Engineer: The target is a DUF559 domain-containing protein from Pseudonocardiaceae: MVDACRRLSRRIRLTTAHWNVTLASADGVIIGRPDAWYDDVGLAWEIDSRAFHYGPRDYERTLARNSRYAAAGILVVQTLPARLRDNPEAVAAELEKAHRAAAARPRPPVRIVEGS

The starting nanobody, numbered sequentially along its chain, is: QVQLVESGGGLVQPGGSLRLSCAASGITLSTSYAGWYRQAPGKQRELVARSGRGGYAYYADSVKGRFTISRDNDKSTVYLQMNSLKPEDTAVYYCNIQSTGYGSGEYIESWGQGTQVTVSS

The predicted pose of the binder on its target:
Amino acid sequence: MVDACRRLSRRIRLTTAHWNVTLASADGVIIGRPDAWYDDVGLAWEIDSRAFHYGPRDYERTLARNSRYAAAGILVVQTLPARLRDNPEAVAAELEKAHRAAAARPRPPVRIVEGS
Amino acid sequence: QVQLVESGGGLVQPGGSLRLSCAASGITLSTSYAGWYRQAPGKQRELVARSGRGGYAYYADSVKGRFTISRDNDKSTVYLQMNSLKPEDTAVYYCNIQSTGYGSGEYIESWGQGTQVTVSS
Repeated sequence: MVDACRRLSRRIRLTTAHWNVTLASADGVIIGRPDAWYDDVGLAWEIDSRAFHYGPRDYERTLARNSRYAAAGILVVQTLPARLRDNPEAVAAELEKAHRAAAARPRPPVRIVEGS
Repeated sequence: QVQLVESGGGLVQPGGSLRLSCAASGITLSTSYAGWYRQAPGKQRELVARSGRGGYAYYADSVKGRFTISRDNDKSTVYLQMNSLKPEDTAVYYCNIQSTGYGSGEYIESWGQGTQVTVSS
């Protein structure tokens, strides 16, 4: 799945993506570890491979993560692996729109944690 | 101490050009994000242009094709070339630098004092 995401990201030529990096707020509080992070614009791309096996706790963890991203000023795109596999052009269009929206906003005060 | 010194503003006729400069000291510009913002009287401050670390540039739709952001990392200076200026571009222009150190450094955000650009016939 990560390989399919990397291929799509290169094809649409967005800014450089950082893969599986840990993010912190300006104050050093850990926010999360998105699958892809577009640092220049503050966009997180999450490919949720757990969607098929969701229990209530997995869903709650996803909601909590998204709340942390929202509080940090991070735009988030969530993509199901099946949609990426079955309709990659739609996923690319969604990602491009989100990237453009993120670029039009002030960059959030978020940094990548060393060792990521 | 991070210090940002803006220059290059002034009064210009419509259709004219200005080049704004933002000299930054106390930071490493090559690992920083730079941007230009503007604020007209009675309006909210708005993003005009952004320069990322890897050559990425973003422009607001209202200035796309007319303004160019650039940087010289060796001189620690960020530029905004403004061409085909319109009365609607009249505002105080602010330089913004975000230094997002990895792990060992603090996040630092700095703003310049602003430089006035006035476009009047």

Analyst: Every structure, gain, loss and neutral result here is computed, not measured.

Engineer: What do Arg53 to Ala, Gly103 to Asp and Tyr107 to Met do to the binder? The first two only graze the target, while Tyr107 rests against target Ala26 and Pro109.

Analyst: They give a large predicted loss, with no reliable pose. Losing the aromatic packing may matter, but the substitutions cannot be separated.

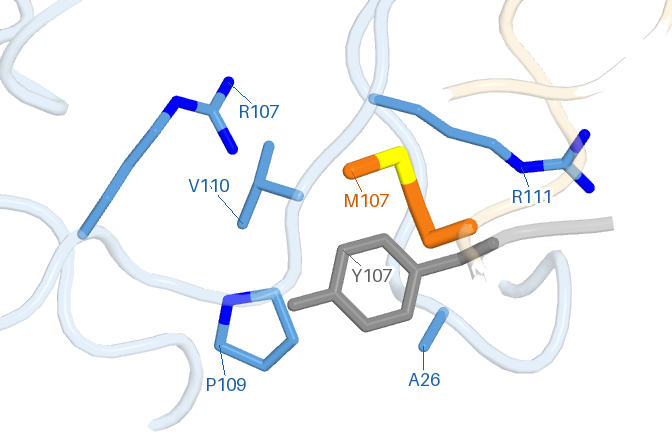
Tyr107 to Met near target Ala26 and Pro109, with the old side chain gray, the new one orange and target residues blue. In every panel, a dashed line is a polar contact in that particular model; a bond that most other predictions lack is treated as absent in the text.

Engineer: And Arg53 to Asn alone? This CDR2 arginine brushes target Asp39 and Asp40.

Analyst: The modelled interface improves, making this the current lead. Asn53 has no lasting target contact, so the contacts leave the gain unexplained.

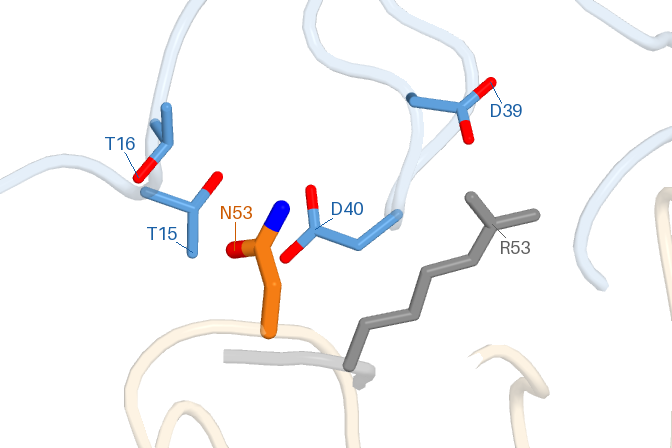
Arg53 to Asn beside target Asp39 and Asp40.

Engineer: What about Gln98 to Phe and Ser104 to Pro in CDR3? Gln98 lies against target Arg107 and hydrogen-bonds to its backbone; Ser104 skims target Arg111 and Glu114.

Analyst: This mutant is predicted to bind much worse and cannot be placed confidently. Phenylalanine's side chain cannot make that hydrogen bond, and proline may distort the loop.

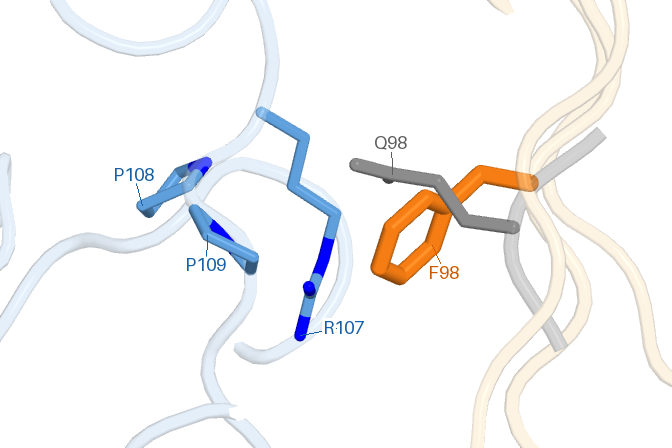
Gln98 to Phe near target Arg107 and Pro108.

Engineer: How does Gly105 to Phe fare? The glycine's backbone hydrogen-bonds to target Arg111.

Analyst: The predicted effect is strongly negative. Yet the bond survives, Phe105 leans on Arg111, and binder Ser104 adds a backbone bond to it. These contacts do not explain the loss.

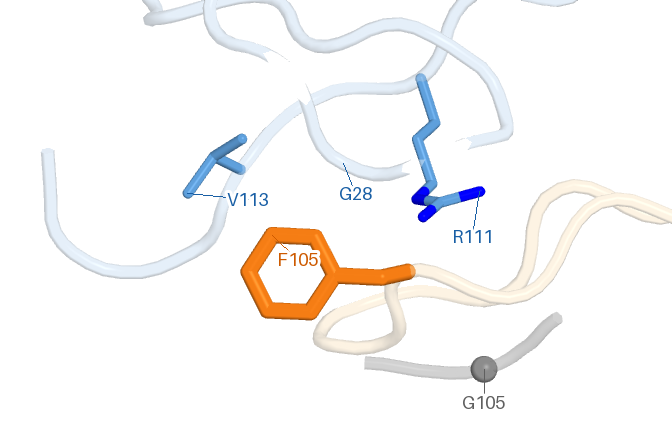
Gly105 to Phe beside target Arg111.

Engineer: Suppose Gly105 to Phe comes with Gly52 to Leu and Asn53 to Arg? Gly52 just reaches target Asp40, and Asn53 has no regular partner.

Analyst: That is a predicted gain, and all three enter the current lead. Leu52 meets target Thr15, Asp40 and Val41. Arg53 hydrogen-bonds to target His18 and the Thr16 backbone, and through its own backbone to Asp40. Phe105 keeps its backbone bond. Since phenylalanine alone is unfavorable, the CDR2 pair probably drives the gain, perhaps with leucine filling space and repositioning the arginine.

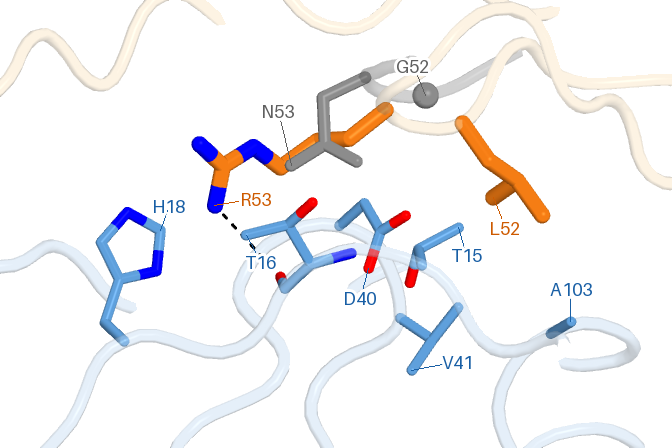
Gly52 to Leu and Asn53 to Arg near target Thr15, His18 and Asp40.

Engineer: What of Tyr33 to Arg with Gly103 to Ser? In CDR1, Tyr33 hydrogen-bonds to target Asp39 and contacts Asp40 and Arg107; Gly103 has no stable contact.

Analyst: The modelled interface deteriorates sharply. Arg33 bonds to the target backbone at Asp40 and Arg105, while Ser103 stays unengaged. The pose shifts, and binder Arg50 loses its bonds to target Asp40 and Ala102, suggesting that the two binder arginines compete.

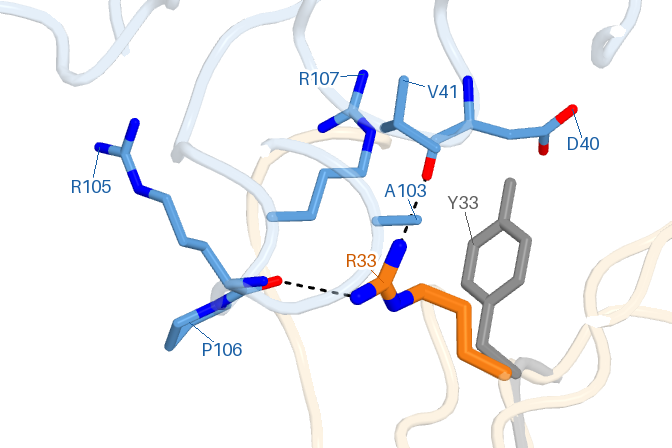
Tyr33 to Arg near target Asp40, Arg105 and Arg107.

Engineer: And Ala57 to Leu, at a CDR2 position without steady target contact?

Analyst: It is expected to hurt badly, leaving no dependable pose. With no direct contact to lose, an effect on loop shape is possible.

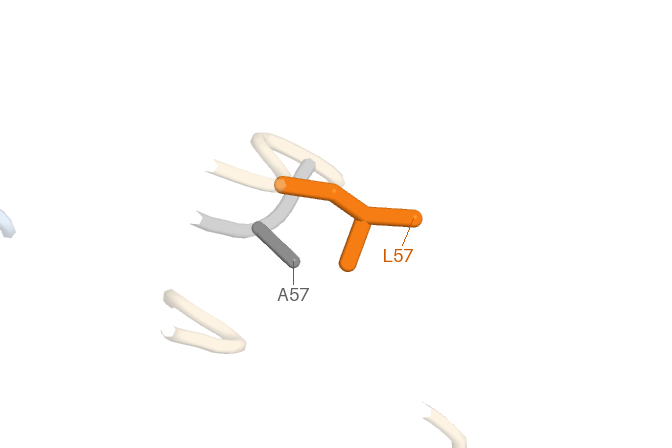
Ala57 to Leu, with no target residue close enough to draw.

Engineer: How about Arg53 to His, Phe105 to Tyr and Glu106 to Tyr? Arg53 bonds to target Thr16, His18 and Asp40. Phe105 bonds to target Arg111, which Glu106 grazes.

Analyst: The predicted effect is neutral, so the current lead stays. His53 loses the Thr16 and His18 bonds but touches target Thr15, and Tyr106 remains peripheral. The backbone bonds from binder positions 53 and 105 persist, which may explain the tolerance.

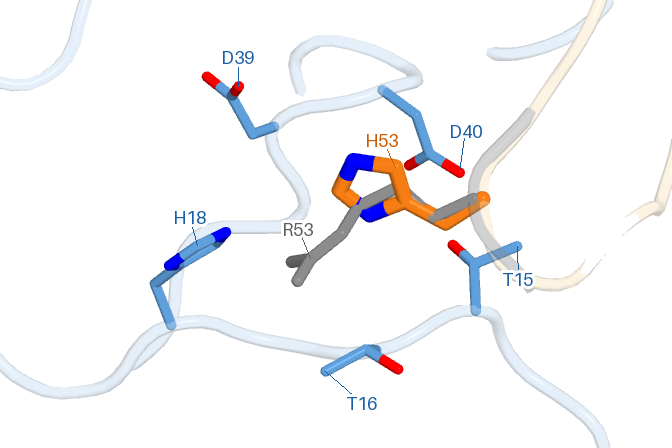
Arg53 to His near target Thr15, His18 and Asp40.

Engineer: What happens with Tyr33 to Glu, Phe105 to Tyr and Tyr107 to Leu? On the target, Tyr33 meets Asp39, Asp40 and Arg107, Phe105 bonds to Arg111, and Tyr107 covers Ala26 and Pro109.

Analyst: A large predicted loss follows, without a credible pose. The aspartates may repel glutamate, and two contacting rings disappear at once.

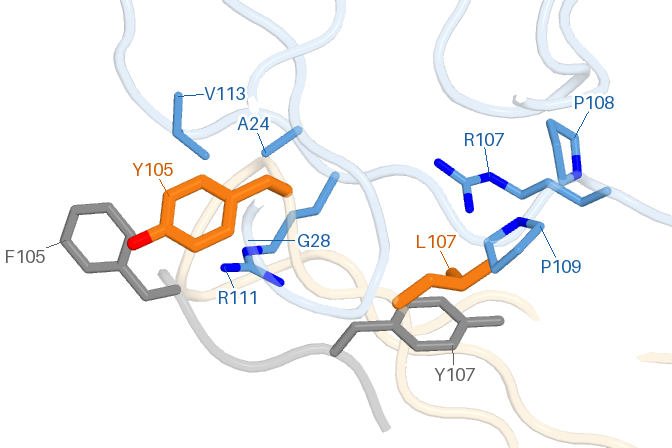
Tyr107 to Leu and Phe105 to Tyr, overlaid on the earlier pose near target Pro109 and Arg111.

Engineer: And Tyr33 to His, Tyr58 to Ser and Tyr102 to His? Tyr33 has those same partners, Tyr58 lies on target Ala103 and Ala104, and Tyr102 hydrogen-bonds to target His18.

Analyst: The mutant is predicted to bind far worse, and its placement is uncertain. Smaller side chains plausibly sacrifice packing, though no single substitution can be blamed.

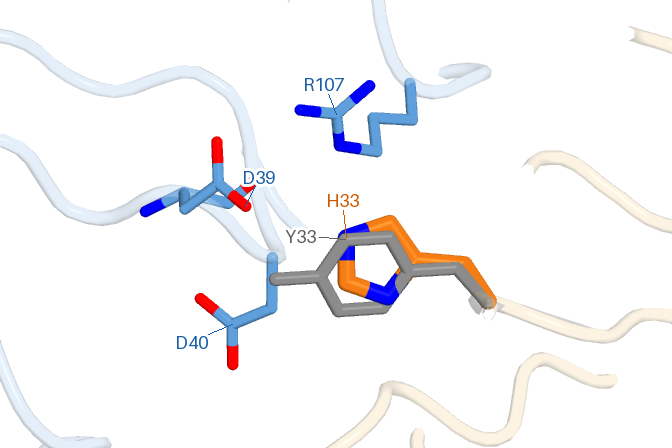
Tyr33 to His, overlaid on the earlier pose near target Asp39, Asp40 and Arg107.

Engineer: What if Ala57 to Leu joins Gly101 to Pro and Glu106 to Pro? Only Glu106 has even a light contact, with target Arg111.

Analyst: The predicted effect is positive, and this becomes the current lead. None of the new residues holds the target, but the pose shifts. Binder Arg53 gains a salt bridge to target Asp39, while binder Arg50 and Leu52 settle against target Ala104 and Ala103, respectively. Binder Tyr33 loses its bond to Asp39, and Arg50 its bond to Asp40. The prolines may stiffen CDR3 in a way that makes Leu57 tolerable.

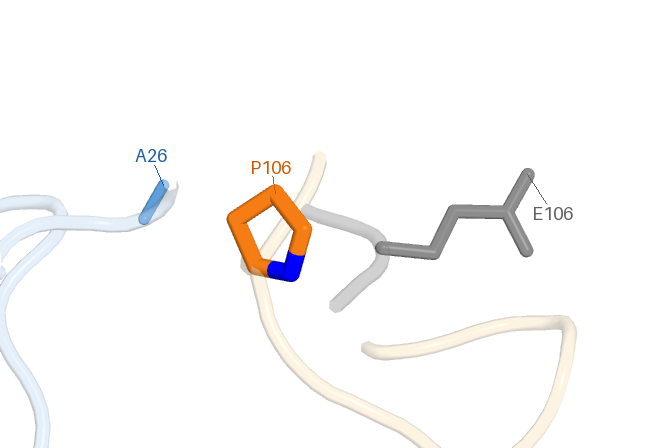
Glu106 to Pro near target Ala26.

Engineer: How do Tyr56 to Val, Tyr58 to Gln and Phe105 to Gln fare? Tyr56 now contacts target Thr15, His99 and Ala103; Tyr58, target Arg100 and Ala104; and Phe105, target Ala26 and Pro109 through Arg111.

Analyst: They are expected to hurt greatly, and no convincing pose emerges. Removing three rings probably strips packing from both the target's helix and its strand region.

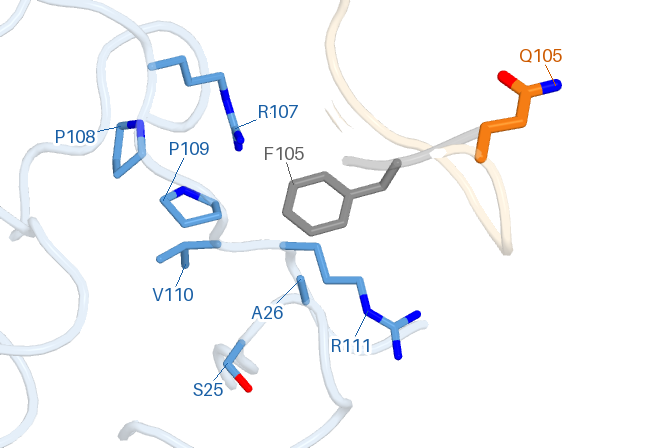
Phe105 to Gln, overlaid on the earlier pose near target Ala26, Pro109 and Val110.

Engineer: And Glu109 to Tyr? This CDR3 glutamate scarcely reaches target Pro106.

Analyst: The modelled interface deteriorates markedly. Tyr109 rests on Pro106, and binder Tyr107 bonds to target Arg107, but binder Arg50 and Arg53 lose packing against target Ala104 and Asp40. Those CDR2 losses may outweigh the additions.

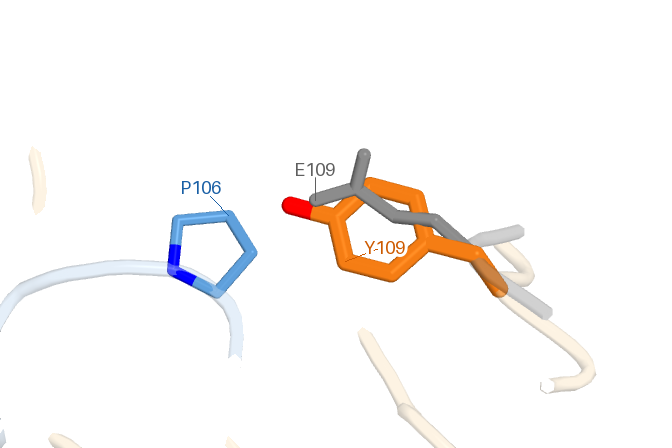
Glu109 to Tyr beside target Pro106.

Engineer: What about Pro101 to Gly, Ser104 to Arg and Phe105 to Gly? Only Phe105 engages the target, at Ala26 and Pro109 through Arg111.

Analyst: The predicted loss is large. None of the replacements makes steady contact, and the pose moves, restoring binder Tyr33's bond to target Asp39 but costing CDR2 packing. Lost ring contacts and a floppier loop are plausible causes.

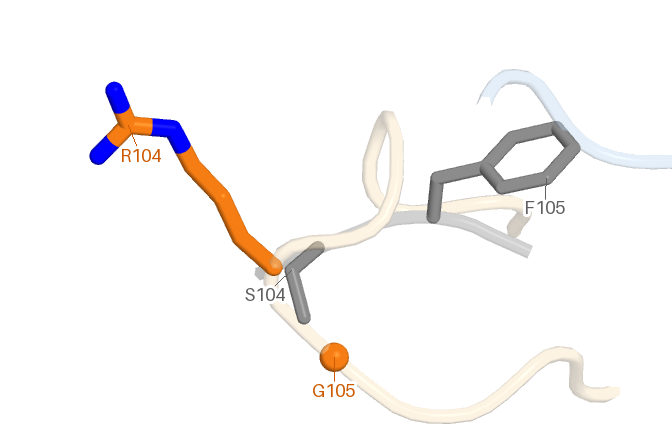
Phe105 to Gly and Ser104 to Arg, with no target residue close enough to draw.

Engineer: And Leu52 to Ile with Tyr58 to Arg? Leu52 touches target Ala103, and Tyr58 target Arg100 and Ala104.

Analyst: The predicted effect is strongly negative, with no trustworthy pose. Target Arg100 may repel the new arginine, and isoleucine's branching may fit the helix poorly.

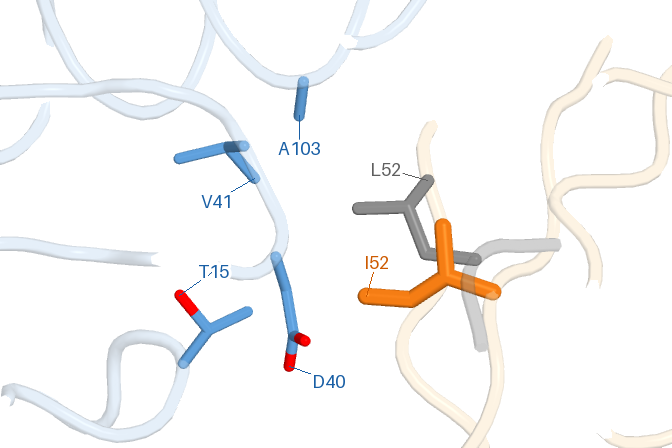
Leu52 to Ile, overlaid on the earlier pose near target Val41 and Ala103.

Engineer: What do Tyr56 to His and Phe105 to Asn do? Tyr56 sits against target Thr15, His99 and Ala103, and Phe105 on the patch around target Pro109.

Analyst: This mutant is predicted to bind much worse and lacks a reliable placement. Smaller, more polar side chains probably cover these surfaces poorly.

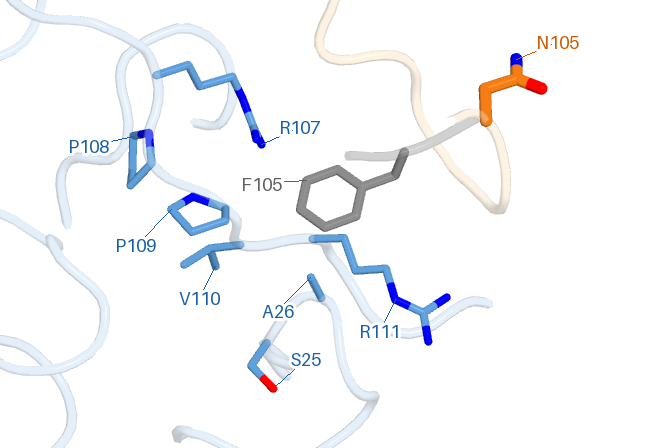
Phe105 to Asn, overlaid on the earlier pose near target Ala26 and Pro109.

Engineer: How about Tyr102 to Gly with Glu109 to Phe? Tyr102 now has no steady partner, and Glu109 grazes target Pro106.

Analyst: The pair is expected to help and joins the current lead. Phe109 lies on Pro106, while binder Tyr107 bonds to target Arg107 and contacts Pro109. Binder Arg53 and Phe105 lose packing against target Asp40 and Arg111. A ring suits proline's nonpolar face, but Tyr109 makes similar contacts in an unfavorable mutant, so the missing hydroxyl or Gly102 may make the difference.

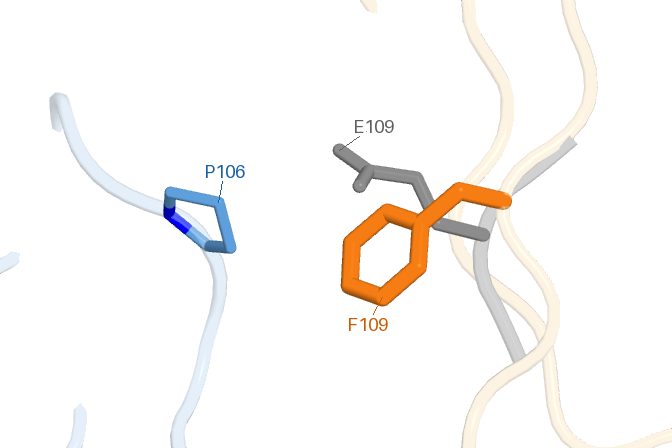
Glu109 to Phe beside target Pro106.

Engineer: Which design is best overall?

Analyst: That mutant, with a confident modelled interface and a large predicted gain over the start. It carries Leu52, Leu57, Pro101, Gly102, Phe105, Pro106 and Phe109: QVQLVESGGGLVQPGGSLRLSCAASGITLSTSYAGWYRQAPGKQRELVARSLRGGYLYYADSVKGRFTISRDNDKSTVYLQMNSLKPEDTAVYYCNIQSTPGGSFPYIFSWGQGTQVTVSS

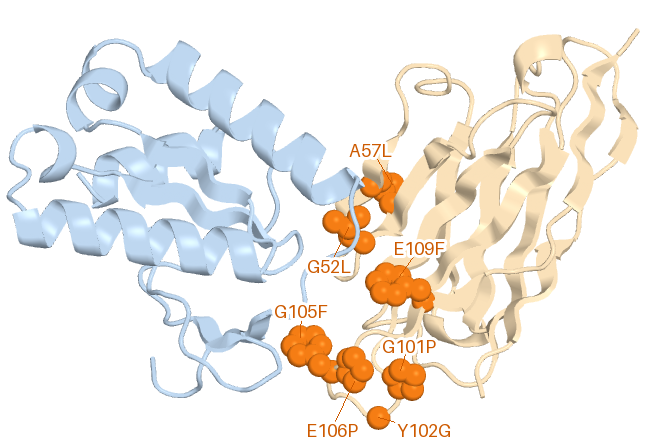
The final complex, with the target pale blue, the binder pale orange and side chains differing from the start as orange spheres.

Engineer: What does this target want from a binder?

Analyst: The predictions favor aromatic and nonpolar packing around a polar center. Binder Leu47, Leu52, Tyr56 and Tyr58 cover the target helix between His99 and Ala104. Binder Phe105, Tyr107 and Phe109 cover target Ala26, Pro106, Pro109 and Val110.

Among polar contacts, binder Arg53 pairs with target Asp39 and Asp40, and binder Asp61 with target Arg100. Binder Tyr33, Arg50 and Gln98 supply side chains that hydrogen-bond to the target backbone.

The predictions disfavor mutants that put charge at binder position 33, replace Gln98 with a ring, or remove the contacting aromatics, though all that evidence comes from combined substitutions. They also argue against adding bulk in isolation: binder Leu57, Phe105 and a ring at 109 are favorable only alongside other loop changes.